# Fitting a helical minibinder to the protease Prp

This site on Prp, a ribosomal processing cysteine protease from Eubacteriales, poses a mixed chemical problem. Greasy side chains lie beside acidic groups and exposed backbone, so a binder has to cover hydrocarbon while giving polar atoms either partners or water. The binding effects described here, like the structures, are computed rather than measured.

Target sequence: MICVRLYFKNYNLYRFRVEGHANYSRHGSDIVCAGVSTLVLTTINSIDAFLDETISINEQDEKKGIIDCTFLERENGVYNAQTTILLKSMVLGLESIEQKYGEYISIKKLKPKDFR

Starting binder: GENLSEEEIEKKLKEAEEKMEEILKEAQEKMAEAAKNLSGGDANDAKLRIFAKSLKKLSWFAFLFVRKNKNKKVKRLAFAKAITYMFKLIALLQ

Computed backbone of the complex, before any changes:
Amino acid sequence: MICVRLYFKNYNLYRFRVEGHANYSRHGSDIVCAGVSTLVLTTINSIDAFLDETISINEQDEKKGIIDCTFLERENGVYNAQTTILLKSMVLGLESIEQKYGEYISIKKLKPKDFR
Amino acid sequence: GENLSEEEIEKKLKEAEEKMEEILKEAQEKMAEAAKNLSGGDANDAKLRIFAKSLKKLSWFAFLFVRKNKNKKVKRLAFAKAITYMFKLIALLQ
């Protein structure tokens, strides 16, 4: 199963993590894994190529085929509107894949808890 | 951003294209071998699996290549080239 974790702060995505192993004996699993990887990596490429975001990716995860991507300005509360739209487009696509292929992908949305 | 001449940009793009072509050629060879060694639905299933793995390889290569290059023109042209090769991979299924 592919696990997608979306990290939100002030209702804005600032980090996402995509990990998990597709069951190799299922064709749907291989195709879903390829589709998810393509969607996520091309979204990062678009932001990197056209916008001035500081993109932090864990290199040890990268070697394992795990995508863990943090947008440093967004982590610090600075939200570029163009980056926001591209990330919303990626989330829409991931949710659409989960809706049709929910046995292969699970999406969790994570927020910091308020504490007094 | 890194300042690069048009010749340096072309050289970097040729490097990326050579690797993407290698991925495409490997996929084509594996699909041809599957068609030779398997029949009917099994051959088609193997081709789809090879396609999925090759698409993932291409997507990761493009991501790493775009990321390692600081020049925005190299990034944009390499990204565009990767999209072209994704289409070429799809065409192998037809």

The 94-residue binder meets Prp with helices 2 and 3. All substitutions are in the binder, and target residues are labelled as Prp's.

## Round 1: S59L + R67Q

S59L + R67Q, both in helix 2, is a large predicted loss. S59 originally hydrogen-bonds to Prp T38, while R67 bonds to the backbone of Prp I55 and rests against Prp I57. Leucine has no hydroxyl, and glutamine is shorter than arginine and neutral. Either could matter, but the variant cannot be placed reliably on the target.

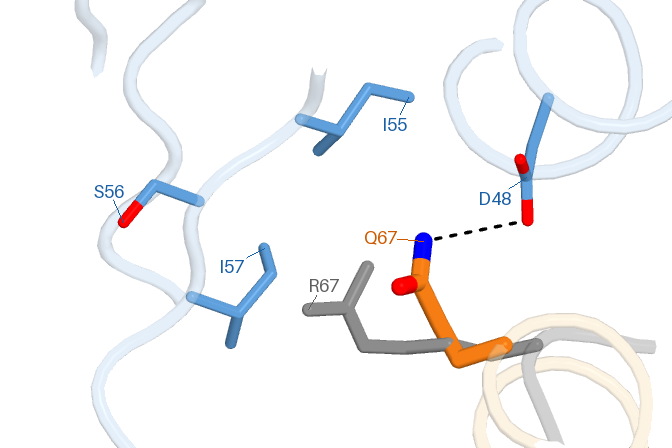
R67Q near Prp D48, I55 and I57, with the old side chain gray, the new one orange and target residues blue. In every panel, a dashed line is a polar contact in that particular model; a bond that most other predictions lack is treated as absent in the text.

## Round 2: K56M + K72V

K56M + K72V comes out behind in the prediction. In helix 2, M56 extends the lysine's contact with Prp C33 to Prp Y24, A34 and S37. In helix 3, V72 gives up hydrogen bonds to the backbone of Prp D48 and L51 and only grazes Prp A49. The added packing may not repay those bonds.

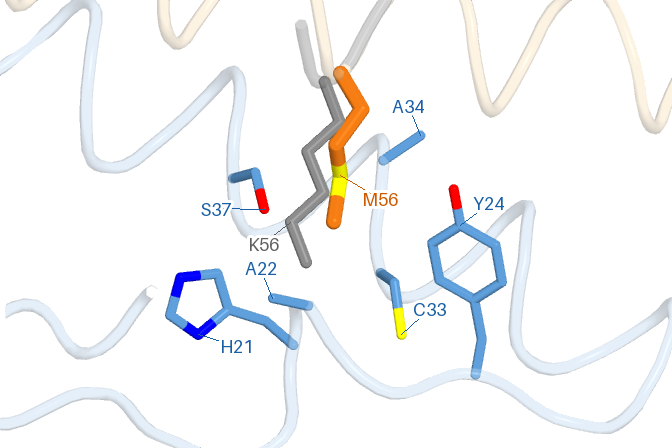
K56M among Prp Y24, C33, A34 and S37.

## Round 3: K75Y + R76L

The helix 3 pair K75Y + R76L is expected to hurt badly. K75 normally forms a salt bridge with Prp D48, and R76 bonds to the backbone of Prp A49 while lying against Prp F50. No dependable binding mode emerges, plausibly because two positive charges disappear together.

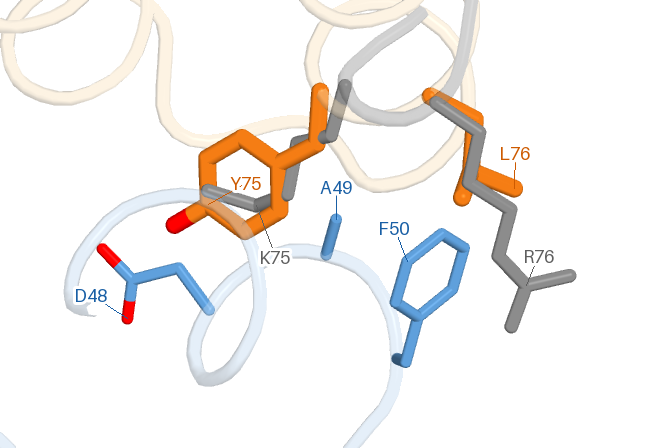
K75Y + R76L beside Prp D48, A49 and F50.

## Round 4: D45K + W60V

With D45K + W60V in helix 2, the design is far less likely to bind, by the model. D45K reverses a charge beside Prp H27, and W60V removes a broad ring covering Prp L41, G65 and I67. Valine probably cannot fill that space, though the variant's placement is too uncertain to show it.

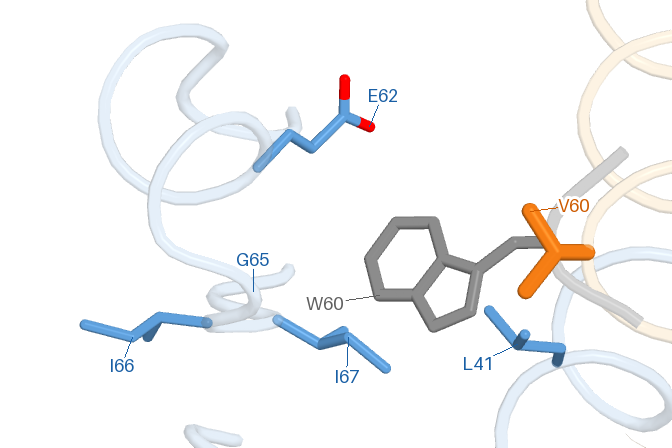
W60V facing Prp L41, G65 and I67.

## Round 5: D45L + K72E

D45L + K72E is predicted to destabilize the complex. L45 loses touch with Prp H27, and E72 makes no lasting contact. Glutamate cannot donate the hydrogen bonds that lysine offers the carbonyls of Prp D48 and L51, which may explain part of the loss.

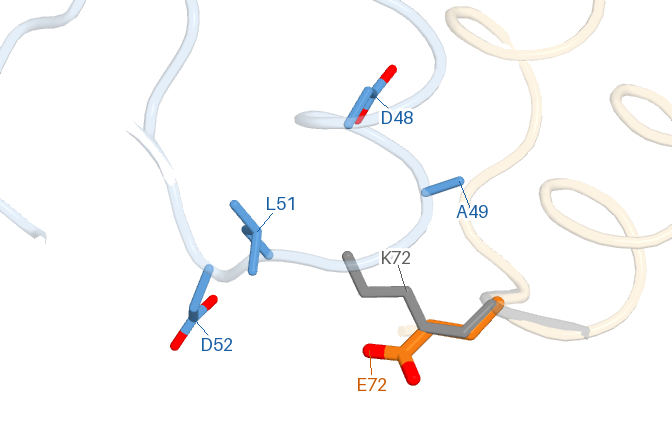
K72E near Prp D48, L51 and D52.

## Round 6: R76K + M86I

R76K + M86I, both in helix 3, gives a predicted loss. K76 still lies against Prp A49 and F50 but lacks arginine's backbone hydrogen bond, while I86 scarcely reaches Prp T38, where methionine sits snugly. Both substitutions look conservative, yet each shortens a side chain whose reach may count.

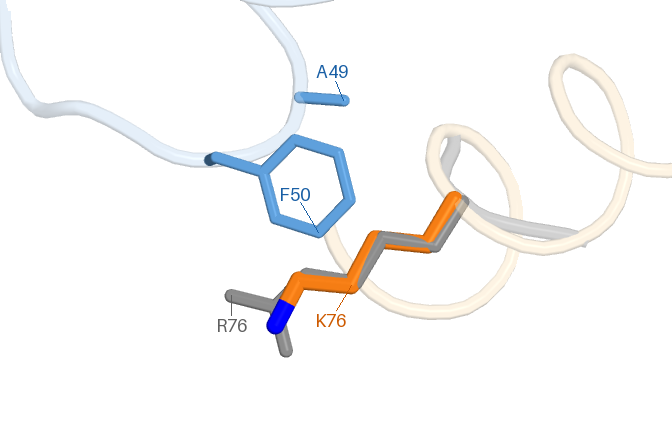
R76K next to Prp A49 and F50.

## Round 7: K53Y + K72H

The prediction puts K53Y + K72H behind the running best. In helix 2, Y53 drops the lysine's contact with Prp Y24. H72 bonds to the backbone of Prp A49 in place of Prp D48 and L51, a trade that apparently fails to cover the pair's costs.

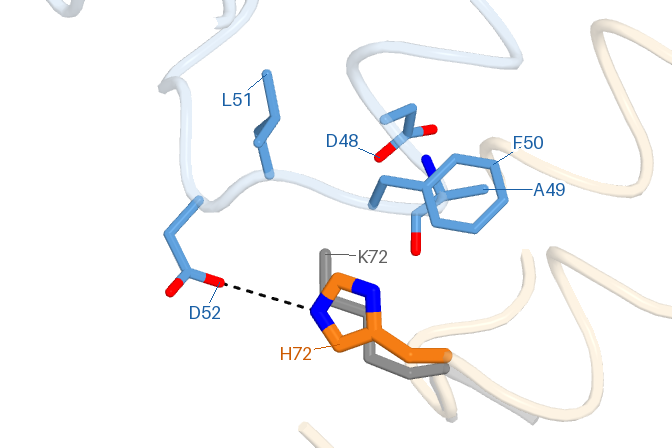
K72H along Prp D48 through D52.

## Round 8: K53Y + F63L

K53Y + F63L is predicted to destabilize the complex severely. F63, in helix 2, normally nestles among Prp L41, I44 and I57, and the variant has no trustworthy docked arrangement. Since K53Y also appears in the milder loss of round 7, suspicion falls on shrinking F63, although that change is not isolated.

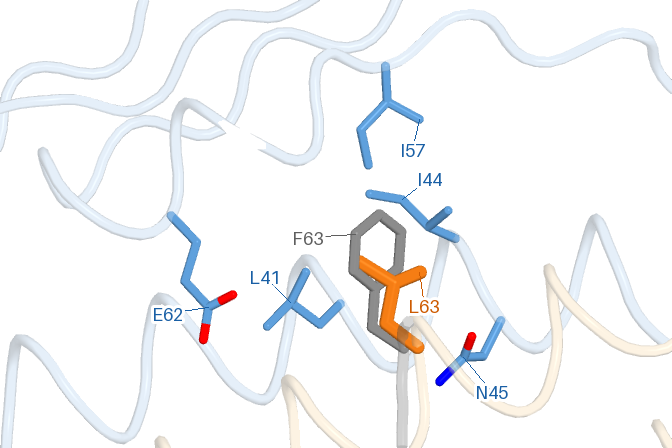
F63L at Prp L41, I44 and I57.

## Round 9: S59T + R67L

S59T + R67L comes out far behind in the prediction. Threonine keeps a hydroxyl for Prp T38 but adds a methyl group, and leucine's side chain cannot bond to the backbone of Prp I55. The new contacts are unresolved. As in round 1, both positions change, so the blame cannot be divided.

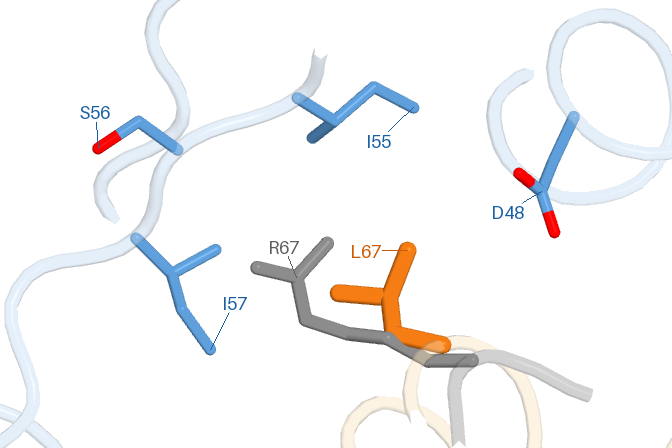
R67L near Prp D48, I55 and I57.

## Round 10: D45I + L55P

D45I + L55P is expected to hurt greatly. D45 originally meets Prp H27, and L55 just brushes Prp A34 and T38. Proline lacks the backbone NH that a helix relies on, so it may distort helix 2, consistent with the absence of a convincing complex. The starting design remains the running best.

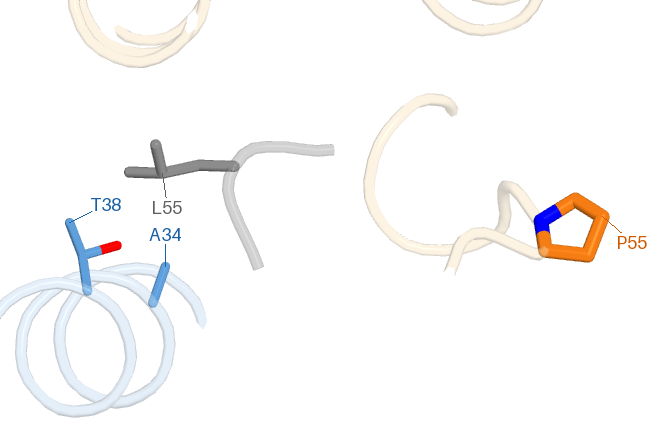
L55P near Prp A34 and T38, with the variant overlaid on the earlier design's pose.

## Round 11: K73E + F79L

K73E + F79L, in helix 3, is a predicted gain and becomes the running best. Position 73 has no persistent target contact before or after, and L79 keeps the contact with Prp N45 while leaving Prp T42. Nearby, binder K72 gains packing against Prp A49 and a salt bridge with Prp D52. The helix may settle more favorably, through either substitution.

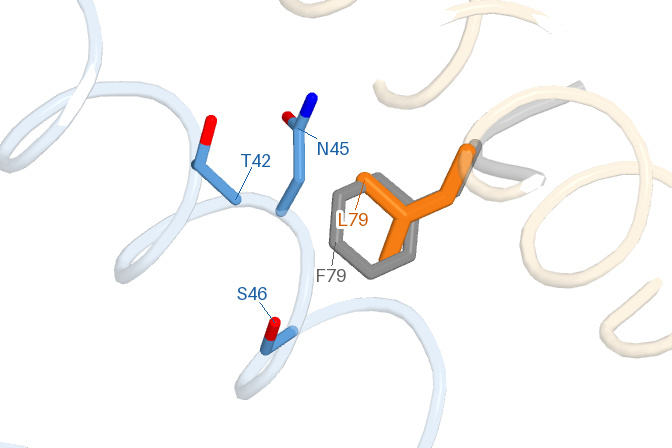
F79L beside Prp T42, N45 and S46.

## Round 12: M31F + D45E

Adding M31F + D45E is expected to help, and both are carried forward. Position 31, in helix 1, stays out of steady contact, and E45 only skims Prp H27, as D45 does by this stage. Binder W60 shifts from Prp G65 and I67 to Prp Q60 and D61, while binder F63 picks up Prp I67. The substituted residues' own contacts do not explain the gain.

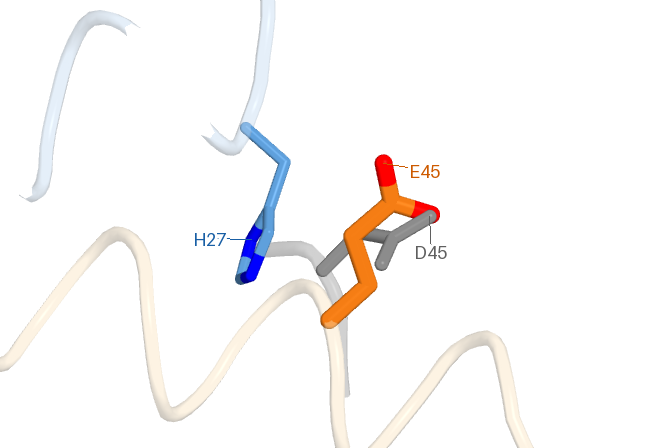
D45E next to Prp H27.

## Round 13: A35E + A62G

A35E + A62G brings a large predicted loss. Position 35, in helix 1, engages Prp in neither form, and position 62 stays in light contact with Prp N45. Binder W60 slides back toward Prp G65 and I67, and binder L55 loses its packing against Prp A34. Glycine may loosen helix 2, but the cause is unclear.

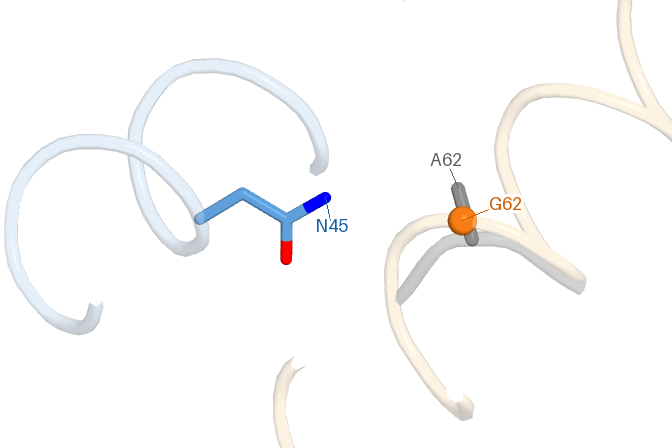
A62G beside Prp N45.

## Round 14: R49K + F87Y

R49K + F87Y comes out ahead in the prediction and is kept. In helix 2, K49 surrenders arginine's salt bridge with Prp D30, while position 87 in helix 3 makes no stable target contact either way. However, binder E45 now lies against Prp H27 and hydrogen-bonds to it, and binder K56 reaches Prp A34. Those gains may outweigh the lost bridge.

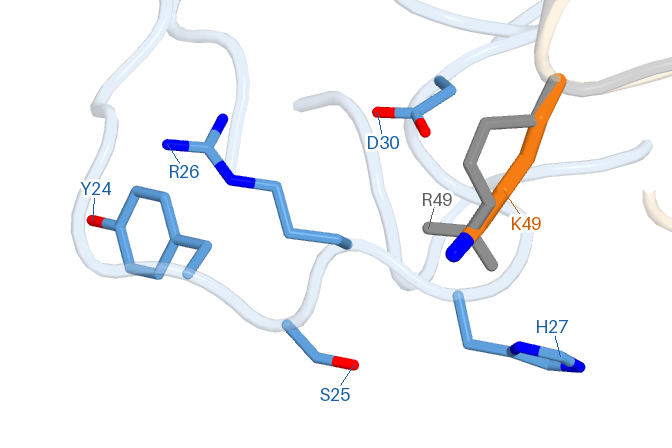
R49K near Prp Y24, H27 and D30.

## Round 15: E45D + R67E

By the model, E45D + R67E makes binding much less likely. The shorter D45 loses the hydrogen bond to Prp H27. R67, which by now pairs with Prp D48 as well as bonding to the backbone of Prp I55, becomes an acid close to Prp E62. Repulsion probably compounds the lost bonds.

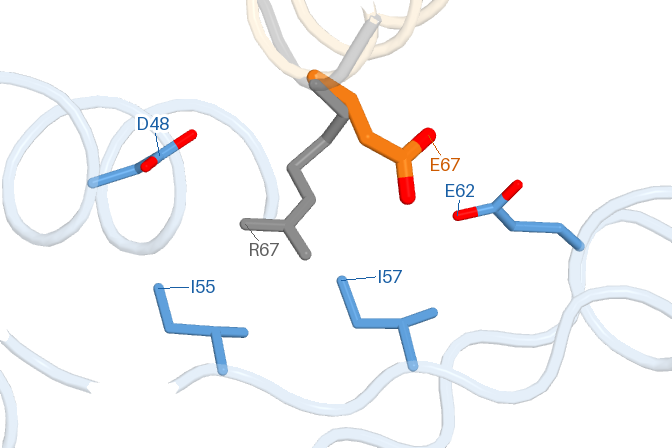
R67E among Prp D48, I55, I57 and E62.

## Round 16: K72G + R76F

K72G + R76F is predicted to destabilize the complex sharply. G72 loses the bonds to Prp D48 and L51, and F76 keeps contact with Prp F50 but forfeits the bond to Prp A49. Aromatic packing seems a poor replacement for hydrogen bonds to this stretch of backbone.

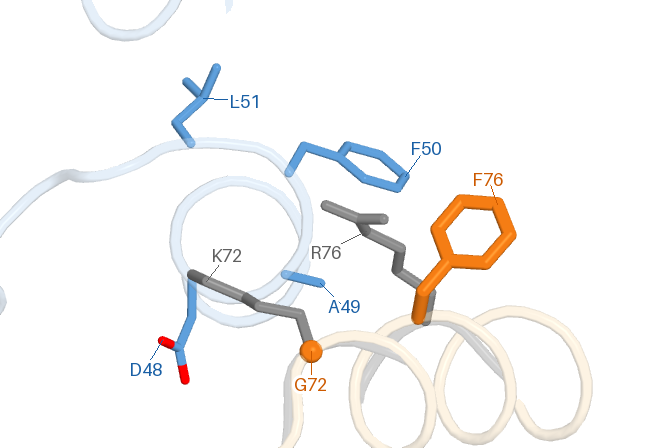
K72G + R76F at Prp D48, A49, F50 and L51.

## What this target wants from a binder

The best design is that of round 14, which carries M31F + D45E + R49K + K73E + F79L + F87Y. It is predicted to be far ahead of the start, with a confidently modelled interface.

Final sequence: GENLSEEEIEKKLKEAEEKMEEILKEAQEKFAEAAKNLSGGDANEAKLKIFAKSLKKLSWFAFLFVRKNKNKEVKRLALAKAITYMYKLIALLQ

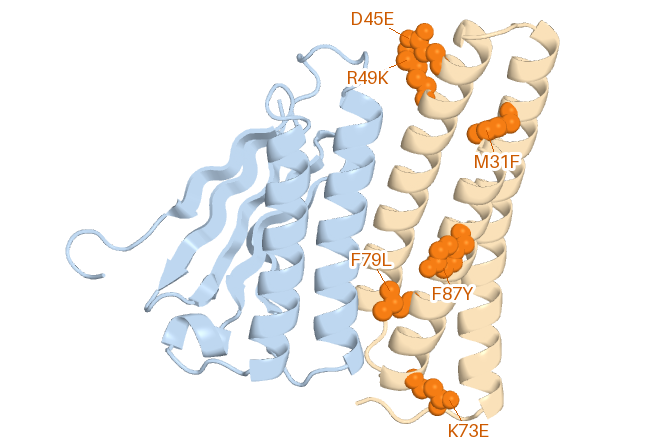
The final complex, with Prp pale blue, the binder pale orange and side chains that differ from the start as orange spheres.

The predictions favor large aromatics in the middle of helix 2: W60 across Prp L41, Q60 to E62, G65 and I66, and F63 against Prp L41, I44, I57 and I67. Around them, they favor a small hydroxyl at 59 for Prp T38 and a glutamate at 45 that reaches Prp H27. On helix 3, L79 and M86 supply nonpolar packing.

They also favor long, positive side chains at 67, 72, 75 and 76, which pair with Prp D48 or donate hydrogen bonds to exposed target backbone. Every variant replacing one of these falls behind in the prediction, although always alongside a second substitution.

The changes to avoid, on this evidence, are removing those donors, shrinking the central aromatics, placing an acid at 67, and putting proline or glycine in the middle of helix 2. The predicted gains come from pairs that leave these anchors in place and adjust the residues around and behind them.